# A helical minibinder against YhjD

The binder covers a stretch of β-sheet on YhjD, a protein from Bacillales, along with nearby loops and the edge of a helix. This surface mixes aromatic and aliphatic side chains with charged ones, notably arginines.

Target sequence: MPVLSEEMLDALEKLIYLPMVMTVLAKDRELFSKAGFKLPRPYLELLDQADRAVQQELKNVHQVIRSQGLKVVRGEGDELFTEYIFFHQGYEEHRRYLNVRLRNQVEEYLQLYLGKRGDANDKN

Starting binder, 80 residues: GVLQRIREAREGLAALQEAADRGAPLEEIINLYEDARNRGYDALYAVREAGSPKAREWTRIVLRLISQAMDAVREYLRRQ

The two are predicted to dock like this:
């Protein structure tokens, strides 16, 4: 039975992080829309662009997931650790992630997508 | 083989415990924990592939190593 490749593990971990990023973006968009900024549209457009970029990456991730027969499910957690269960080829692998690492990774992704214009060869 | 993967898992745990004992930075502790955890999982895969009558014994050993890695992190963070 093959060990999870780096590509497989990367896809599984993105299925952990990217939905969390989308949740943060949706929550923050709601807050920015109600904050009373004089010119709110540029901020909302940055959040919308980031959200679209995350959604596109999730589509790519789901293609890998389907092609490799992968699945991830959140298991039990406490204040320090959260368990994730990775399924592939009928086997289970239980990995316990540090909650601080999960949060740091979500923040890093958020920084990436907020700084990424998604149009590097565009008029920007 | 199985025994080599268990040895590697023990080495990962030892590195984590040593770093925690000397008060290494949190980022180092996080990385060493993940390494020890991953080595533990590599050992569990090797146990499953071997199909040995010792599988239950080896599985218990590896799960104990992973649990000890988690305990090392818990103790480190308690002291923060």
């Amino acid at each position: 039975m093959p060990v999870l490749s780096e590509e497989m593990l990367d896809a599984l971990e993105k299925l952990i992080y990217l939905p969390m990023v989308m949740t943060v973006l949706a929550k923050d968009r709601e807050l920015f829309s109600k904050a009373g900024f004089k010119l709110p549209r540029p901020y909302l457009e940055l959040l919308d662009q980031a959200d679209r970029a995350v959604q596109q990456e999730l589509k790519n991730v789901h293609q890998v997931i389907r092609s490799q027969g992968l699945k991830v499910v959140r298991g039990e957690g406490d204040e320090l650790f959260t368990e994730y269960i990775f399924f592939h080829q009928g086997y289970e692998e239980h990995r316990r992630y540090l909650n601080v690492r999960l949060r740091n990774q979500v923040e890093e992704y958020l920084q990436l997508y907020l700084g990424k214009r998604g149009d590097a060869n565009d008029k920007n | 083989g199985v025994l080599q993967r268990i040895r590697e898992a023990r080495e990962g745990l030892a590195a984590l415990q040593e770093a925690a004992d000397r008060g290494a930075p949190l980022e180092e502790i996080i990385n060493l924990y993940e390494d020890a955890r991953n080595r533990g999982y590599d050992a569990l895969y090797a146990v499953r592939e071997a199909g040995s009558p010792k599988a239950r014994e080896w599985t218990r050993i590896v799960l104990r190593l992973i649990s000890q890695a988690m305990d090392a992190v818990r103790e480190y963070l308690r002291r923060q």

The binder's second helix lies along target residues E93 to L98, reaching R101 at one end and M1 at the other. Its third helix covers target D78, L80 and F81.

All structures and binding changes here are computed, not measured. Each round makes one or more swaps in the template, meaning the best design so far, and is judged against it.

## Around target R101

How does N31→W compare with the template in predicted affinity? It matches it closely. Binder N31, on the second helix, hydrogen-bonds to target R101, whereas tryptophan finds no lasting partner. That bond appears dispensable, and the template stays as it is.

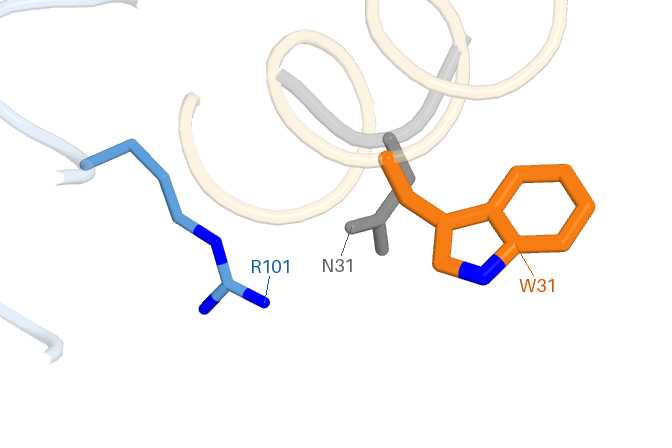
N31→W beside target R101, with the old side chain in gray, the new one in orange and the target in blue. Dashes in these pictures mark polar contacts in a single prediction; only those that persist from model to model count as bonds in the text.

Is E34→K + E49→R likely to strengthen binding? No, the pair is predicted to weaken it. On the second helix, binder E34 forms a salt bridge with target R101, and binder E49 hydrogen-bonds to the backbone of target M1. The variant cannot be placed reliably. Lysine may repel the target arginine, but either swap could be responsible.

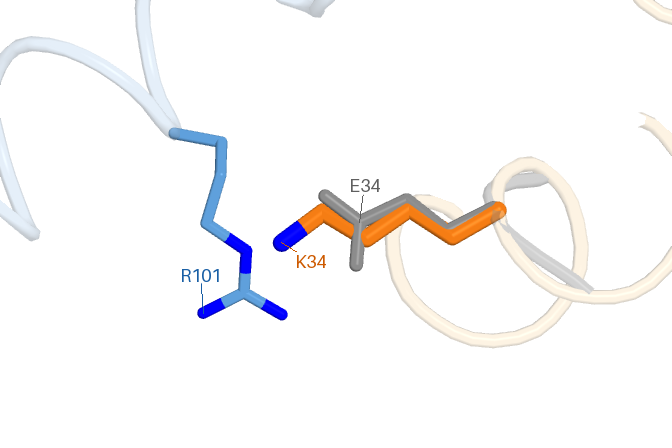
E34→K near target R101, with the variant laid onto the template's pose.

Is E34→M expected to leave the target more firmly bound? No, less firmly. Methionine cannot keep the salt bridge to target R101, and the binder's position becomes uncertain. A plausible reading is that it gives up a polar anchor without supplying a replacement.

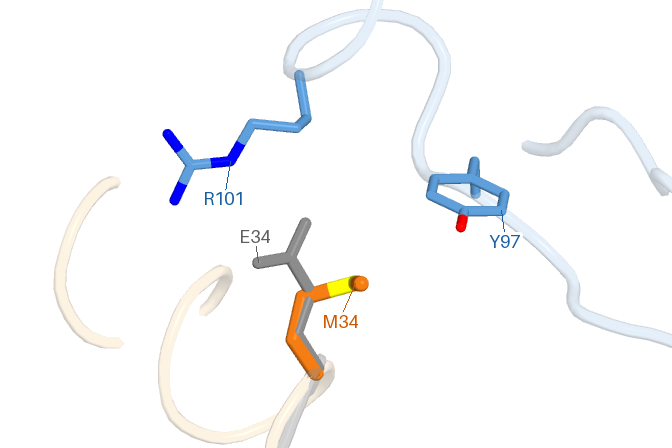
E34→M near target Y97 and R101, superimposed on the template's pose.

## Across the sheet and its flanking loops

With M70→E, would the modelled complex be more or less stable? About equally stable. Binder M70, on the third helix, rests against target F81 and R96. Glutamate keeps that packing and adds a salt bridge to R96. However, binder R74 now lies close to the same target arginine, and their repulsion may offset the gain. The template keeps methionine.

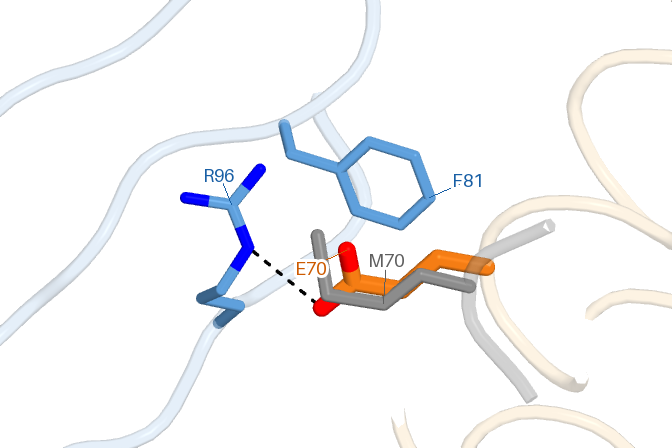
M70→E beside target F81 and R96.

How does E27→T + R37→Y affect the computed favourability of binding? It goes down. On the second helix, binder E27 only grazes target R101. Binder R37 lies against target Y97 and hydrogen-bonds to the backbone of R96, despite the like charge of target R95 nearby. The variant has no dependable pose, so the contacts cannot show which swap costs more.

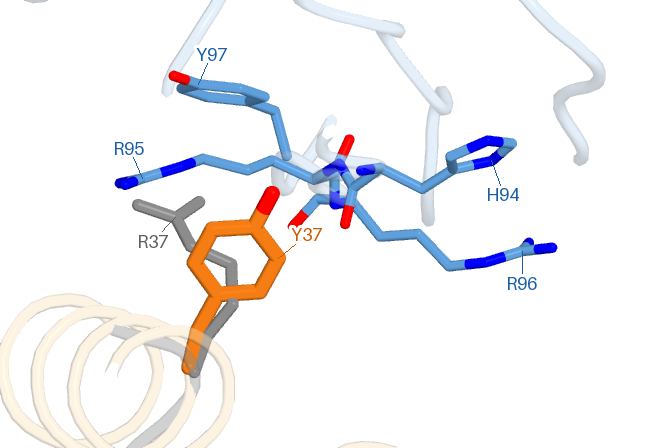
R37→Y among target H94, R95, R96 and Y97, overlaid on the template's pose.

In what direction, if any, does Y45→T move predicted binding? It stays put. Binder Y45, on the second helix, touches target M1, V3 and E93 and hydrogen-bonds to E93. The smaller threonine reaches only V3, and binder R37 and N38 also lose hydrogen bonds to the target strand. The contacts do not explain why this costs so little. Tyrosine stays.

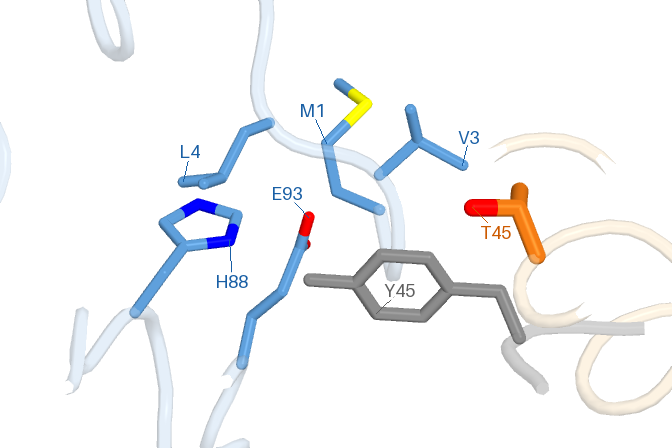
Y45→T with target M1, V3, L4, H88 and E93.

How does M70→D measure up to the template in predicted affinity? It falls short. Methionine's packing on target F81 and R96 gives way to an uncertain binding arrangement. Since glutamate is tolerated here, charge alone is an unlikely cause. Aspartate may be too short to preserve the packing and position its charge well.

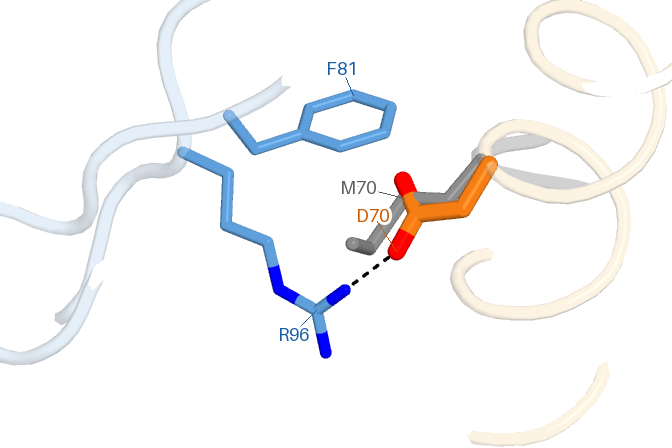
M70→D beside target F81 and R96.

Is E49→W + R74→N likely to tighten the modelled interaction? No, it probably weakens it. The swaps remove binder E49, which bonds to the backbone of target M1, and the third helix's R74, which pairs with target D78 while lying across L80 and F81. No clear pose emerges. Asparagine lacks arginine's reach and charge, although the bulky tryptophan may contribute too.

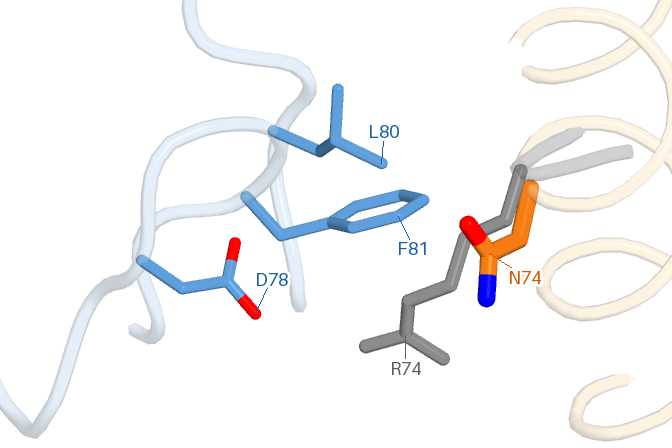
R74→N with target D78, L80 and F81.

Is N31→Y + E34→D predicted to hold the target more firmly? No, just as firmly, so neither swap is kept. Binder Y31 gives up the hydrogen bond to target R101, while binder D34 preserves both the packing and the salt bridge there. Binder I30 loses touch with target L98, and binder R37 loses its backbone bond. The shorter acid seems an adequate partner for the target arginine.

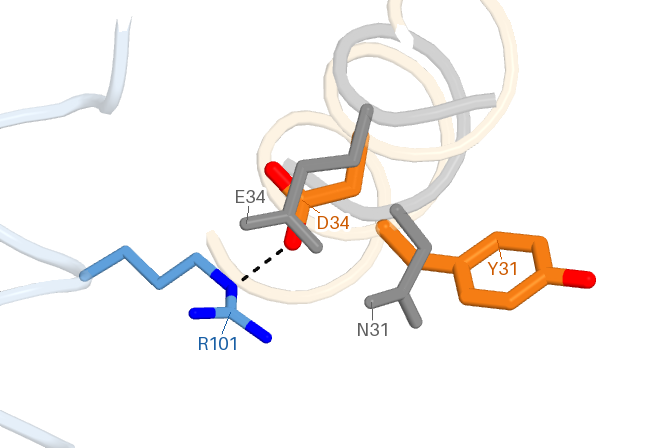
N31→Y + E34→D around target R101.

Would M70→L + R74→I make the computed complex more or less stable? Less stable. Binder M70 and R74 both lean on target F81, and with branched, nonpolar replacements the binder has no well-defined placement. Isoleucine cannot pair with target D78, a possible cause that cannot be separated from leucine's effect.

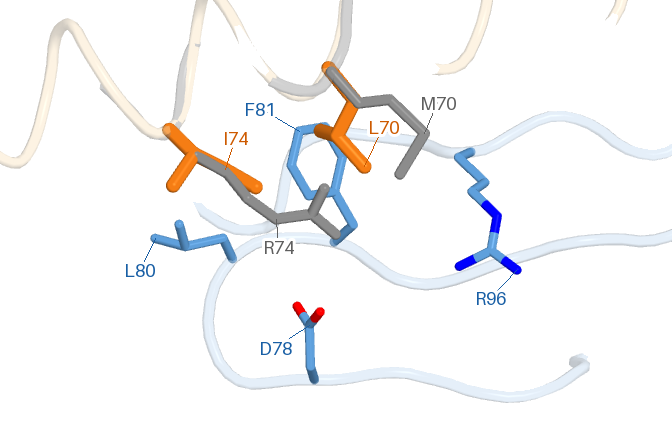
M70→L + R74→I near target D78, L80, F81 and R96, laid onto the template's pose.

What does Y45→F do to the predicted favourability of binding? It is essentially unaffected. Without its hydroxyl, the binder's ring loses its contact and hydrogen bond with target E93 and settles against target M1, P2 and V3. As with threonine, that bond looks optional. The template is unchanged.

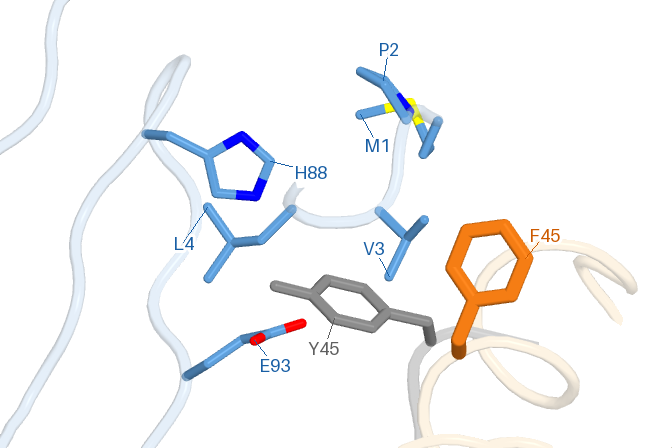
Y45→F with target M1, P2, V3, L4, H88 and E93.

## The loops at target M1 and L80

Which way, if any, does E49→V + L77→F move predicted binding? Upward, by a large margin, and this variant becomes the template. Binder V49 merely brushes target M1, where glutamate makes a backbone hydrogen bond, and binder N38 loses its bond to target R95. On the third helix, F77 rests on target L80 just as leucine does. The broader ring may cover that loop residue better, but this round alone cannot assign the credit.

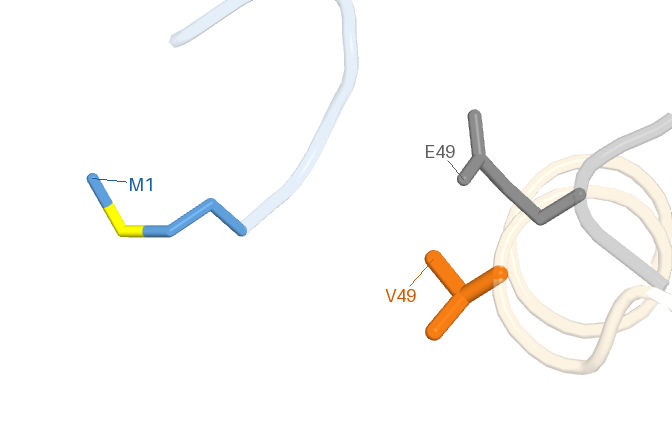
E49→V beside target M1.

How does R74→F compare with the new template in expected affinity? It falls far short. Binder R74 forms a salt bridge with target D78 and touches L80 and F81, whereas phenylalanine retains only L80. The site seems to suit a flexible chain with a positive tip much better than a rigid ring.

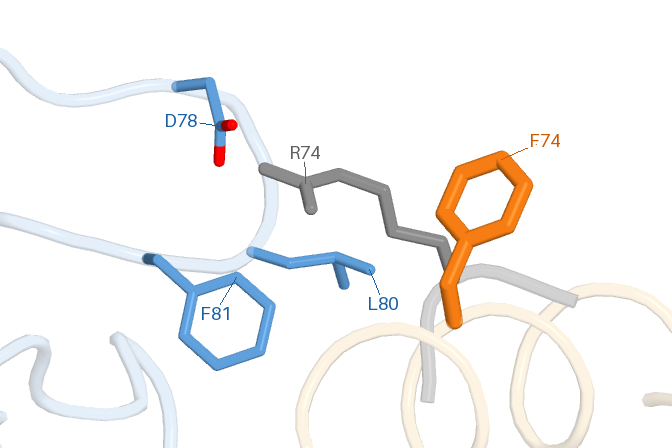
R74→F with target D78, L80 and F81.

Is R74→M likely to strengthen binding? No, it is predicted to weaken it. Methionine also keeps target L80 while losing D78 and F81, although binder N38 regains its bond to target R95. Length and flexibility appear insufficient, which points to a role for arginine's charged end.

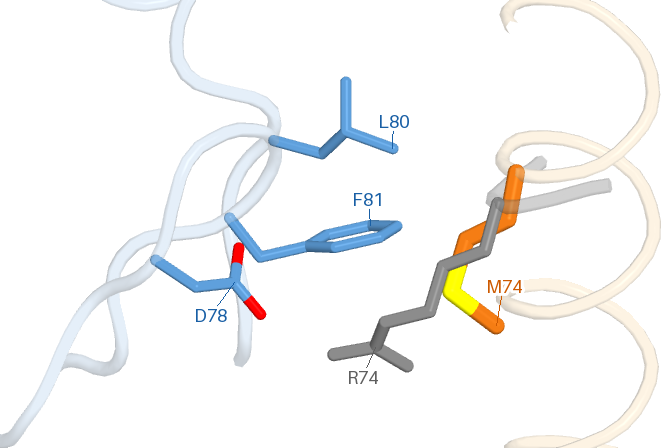
R74→M with target D78, L80 and F81.

Is V49→E expected to leave the target bound more firmly? No, about as firmly, and valine stays. Valine's light touch on target M1 gives way to a glutamate with no steady contact. Binder R48 now meets target M1, and binder Y41 stops resting on target H94. This variant differs from the start only by L77→F, so the large predicted gain appears to come from F77.

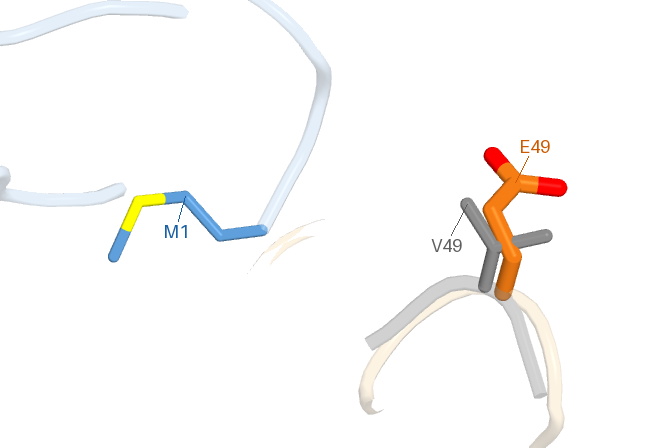
V49→E near target M1.

## Along the second helix

With Y33→F + R48→I, would the modelled complex be more or less stable? Less stable. Binder F33 still sits against target F81 and L98 but lacks the hydroxyl that bonds to the backbone of R96. Binder position 48 trades target Y91 for V3. Binder Y41 also leaves target E93 and H94 and bonds to the R96 backbone instead. The missing hydroxyl may matter, but neither swap is tested alone.

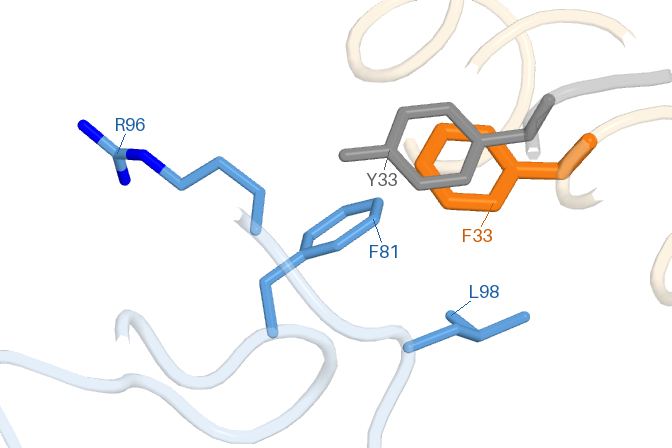
Y33→F with target F81, R96 and L98.

How is the computed favourability of binding affected by N31→E + E34→Y? It barely changes, and the template stands. Binder position 31 loses its faint contact with target R101. Binder Y34 gives up the salt bridge but lies against target Y97, L98 and R101 and hydrogen-bonds to the L98 backbone. Binder Y41 meanwhile trades packing on target E93 and H94 for a bond to the R96 backbone. The new contacts at position 34 may compensate in a way that methionine cannot.

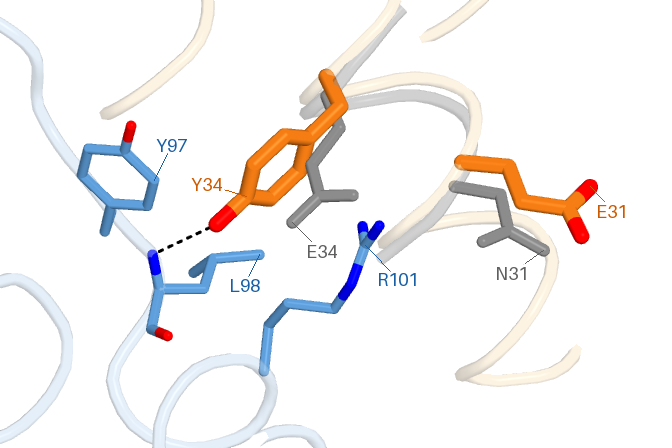
N31→E + E34→Y with target Y97, L98 and R101.

In what direction, if any, does Y41→I shift predicted binding? Upward, and the swap joins the template. Binder Y41 spans target E93, H94 and R95 and bonds to the H94 backbone, while isoleucine touches only E93 and R95. Elsewhere, binder E27 gains a salt bridge to target R101, and binder N38 recovers its bond to target R95. The compact side chain may let the helix sit better along the strand.

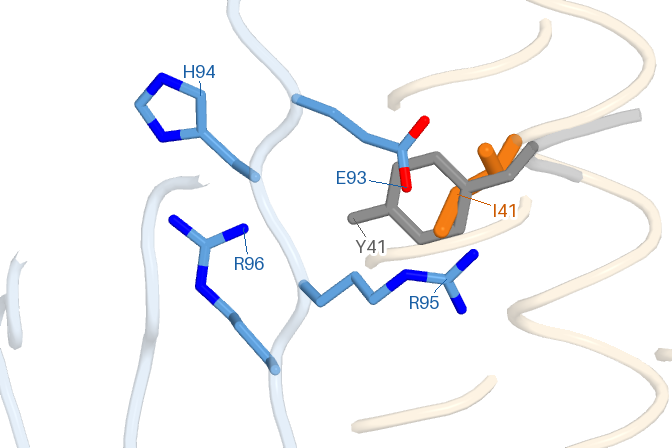
Y41→I with target E93, H94, R95 and R96.

How does V49→E compare with this template in predicted affinity? It matches it closely, so valine remains. Binder V49 has no lasting contact here, while glutamate reaches target M1. Binder Y45 gains a hydrogen bond to target E93, and binder E27 loses its salt bridge. Again, the choice between valine and glutamate seems to matter little.

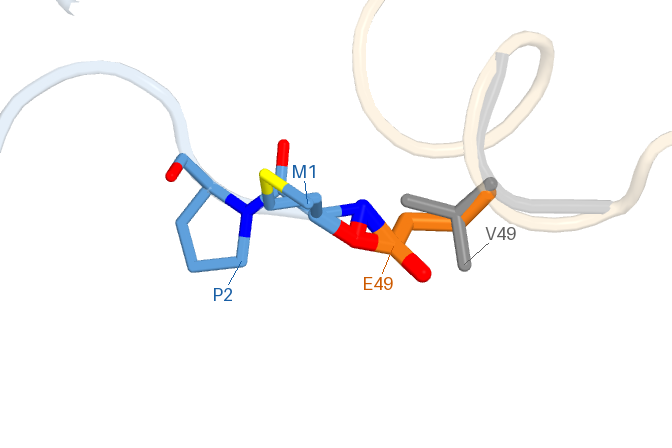
V49→E beside target M1 and P2.

## The whole interface

The best design carries Y41→I + E49→V + L77→F. It is predicted to bind far better than the start, and its interface is modelled with confidence.

Final binder: GVLQRIREAREGLAALQEAADRGAPLEEIINLYEDARNRGIDALYAVRVAGSPKAREWTRIVLRLISQAMDAVREYFRRQ

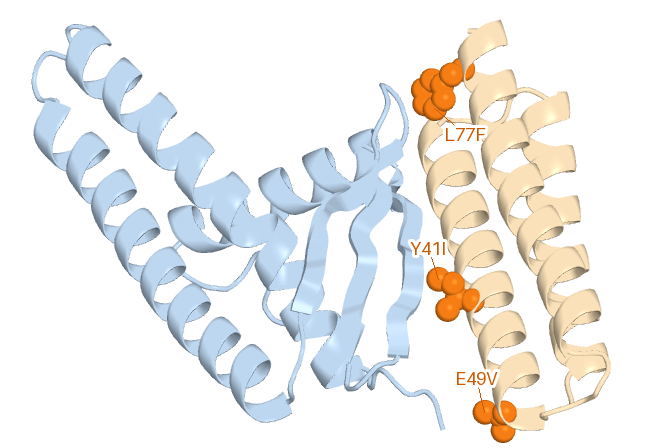
The final complex, with the target in pale blue, the binder in pale orange and the side chains that differ from the start as orange spheres.

On the binder's third helix, the predictions favor phenylalanine at 77 against target L80, and arginine at 74 to pair with target D78 while covering L80 and F81. Binder position 70 suits a side chain long enough to lie against target F81 and R96, either methionine or glutamate.

On the second helix, they favor isoleucine over tyrosine at 41, facing target E93 and R95. Binder position 34 accepts an acid that pairs with target R101, or apparently a tyrosine that makes its own packing and backbone bond. Tyrosine at 33 and arginines at 37 and 48 are worth keeping, though that evidence comes only from paired swaps. Binder positions 31 and 45 look permissive, and 49 takes valine or glutamate.

The predictions argue against methionine at binder position 34 and, less certainly, lysine there. They also disfavor aspartate at 70 and the uncharged replacements tried at 74, especially phenylalanine.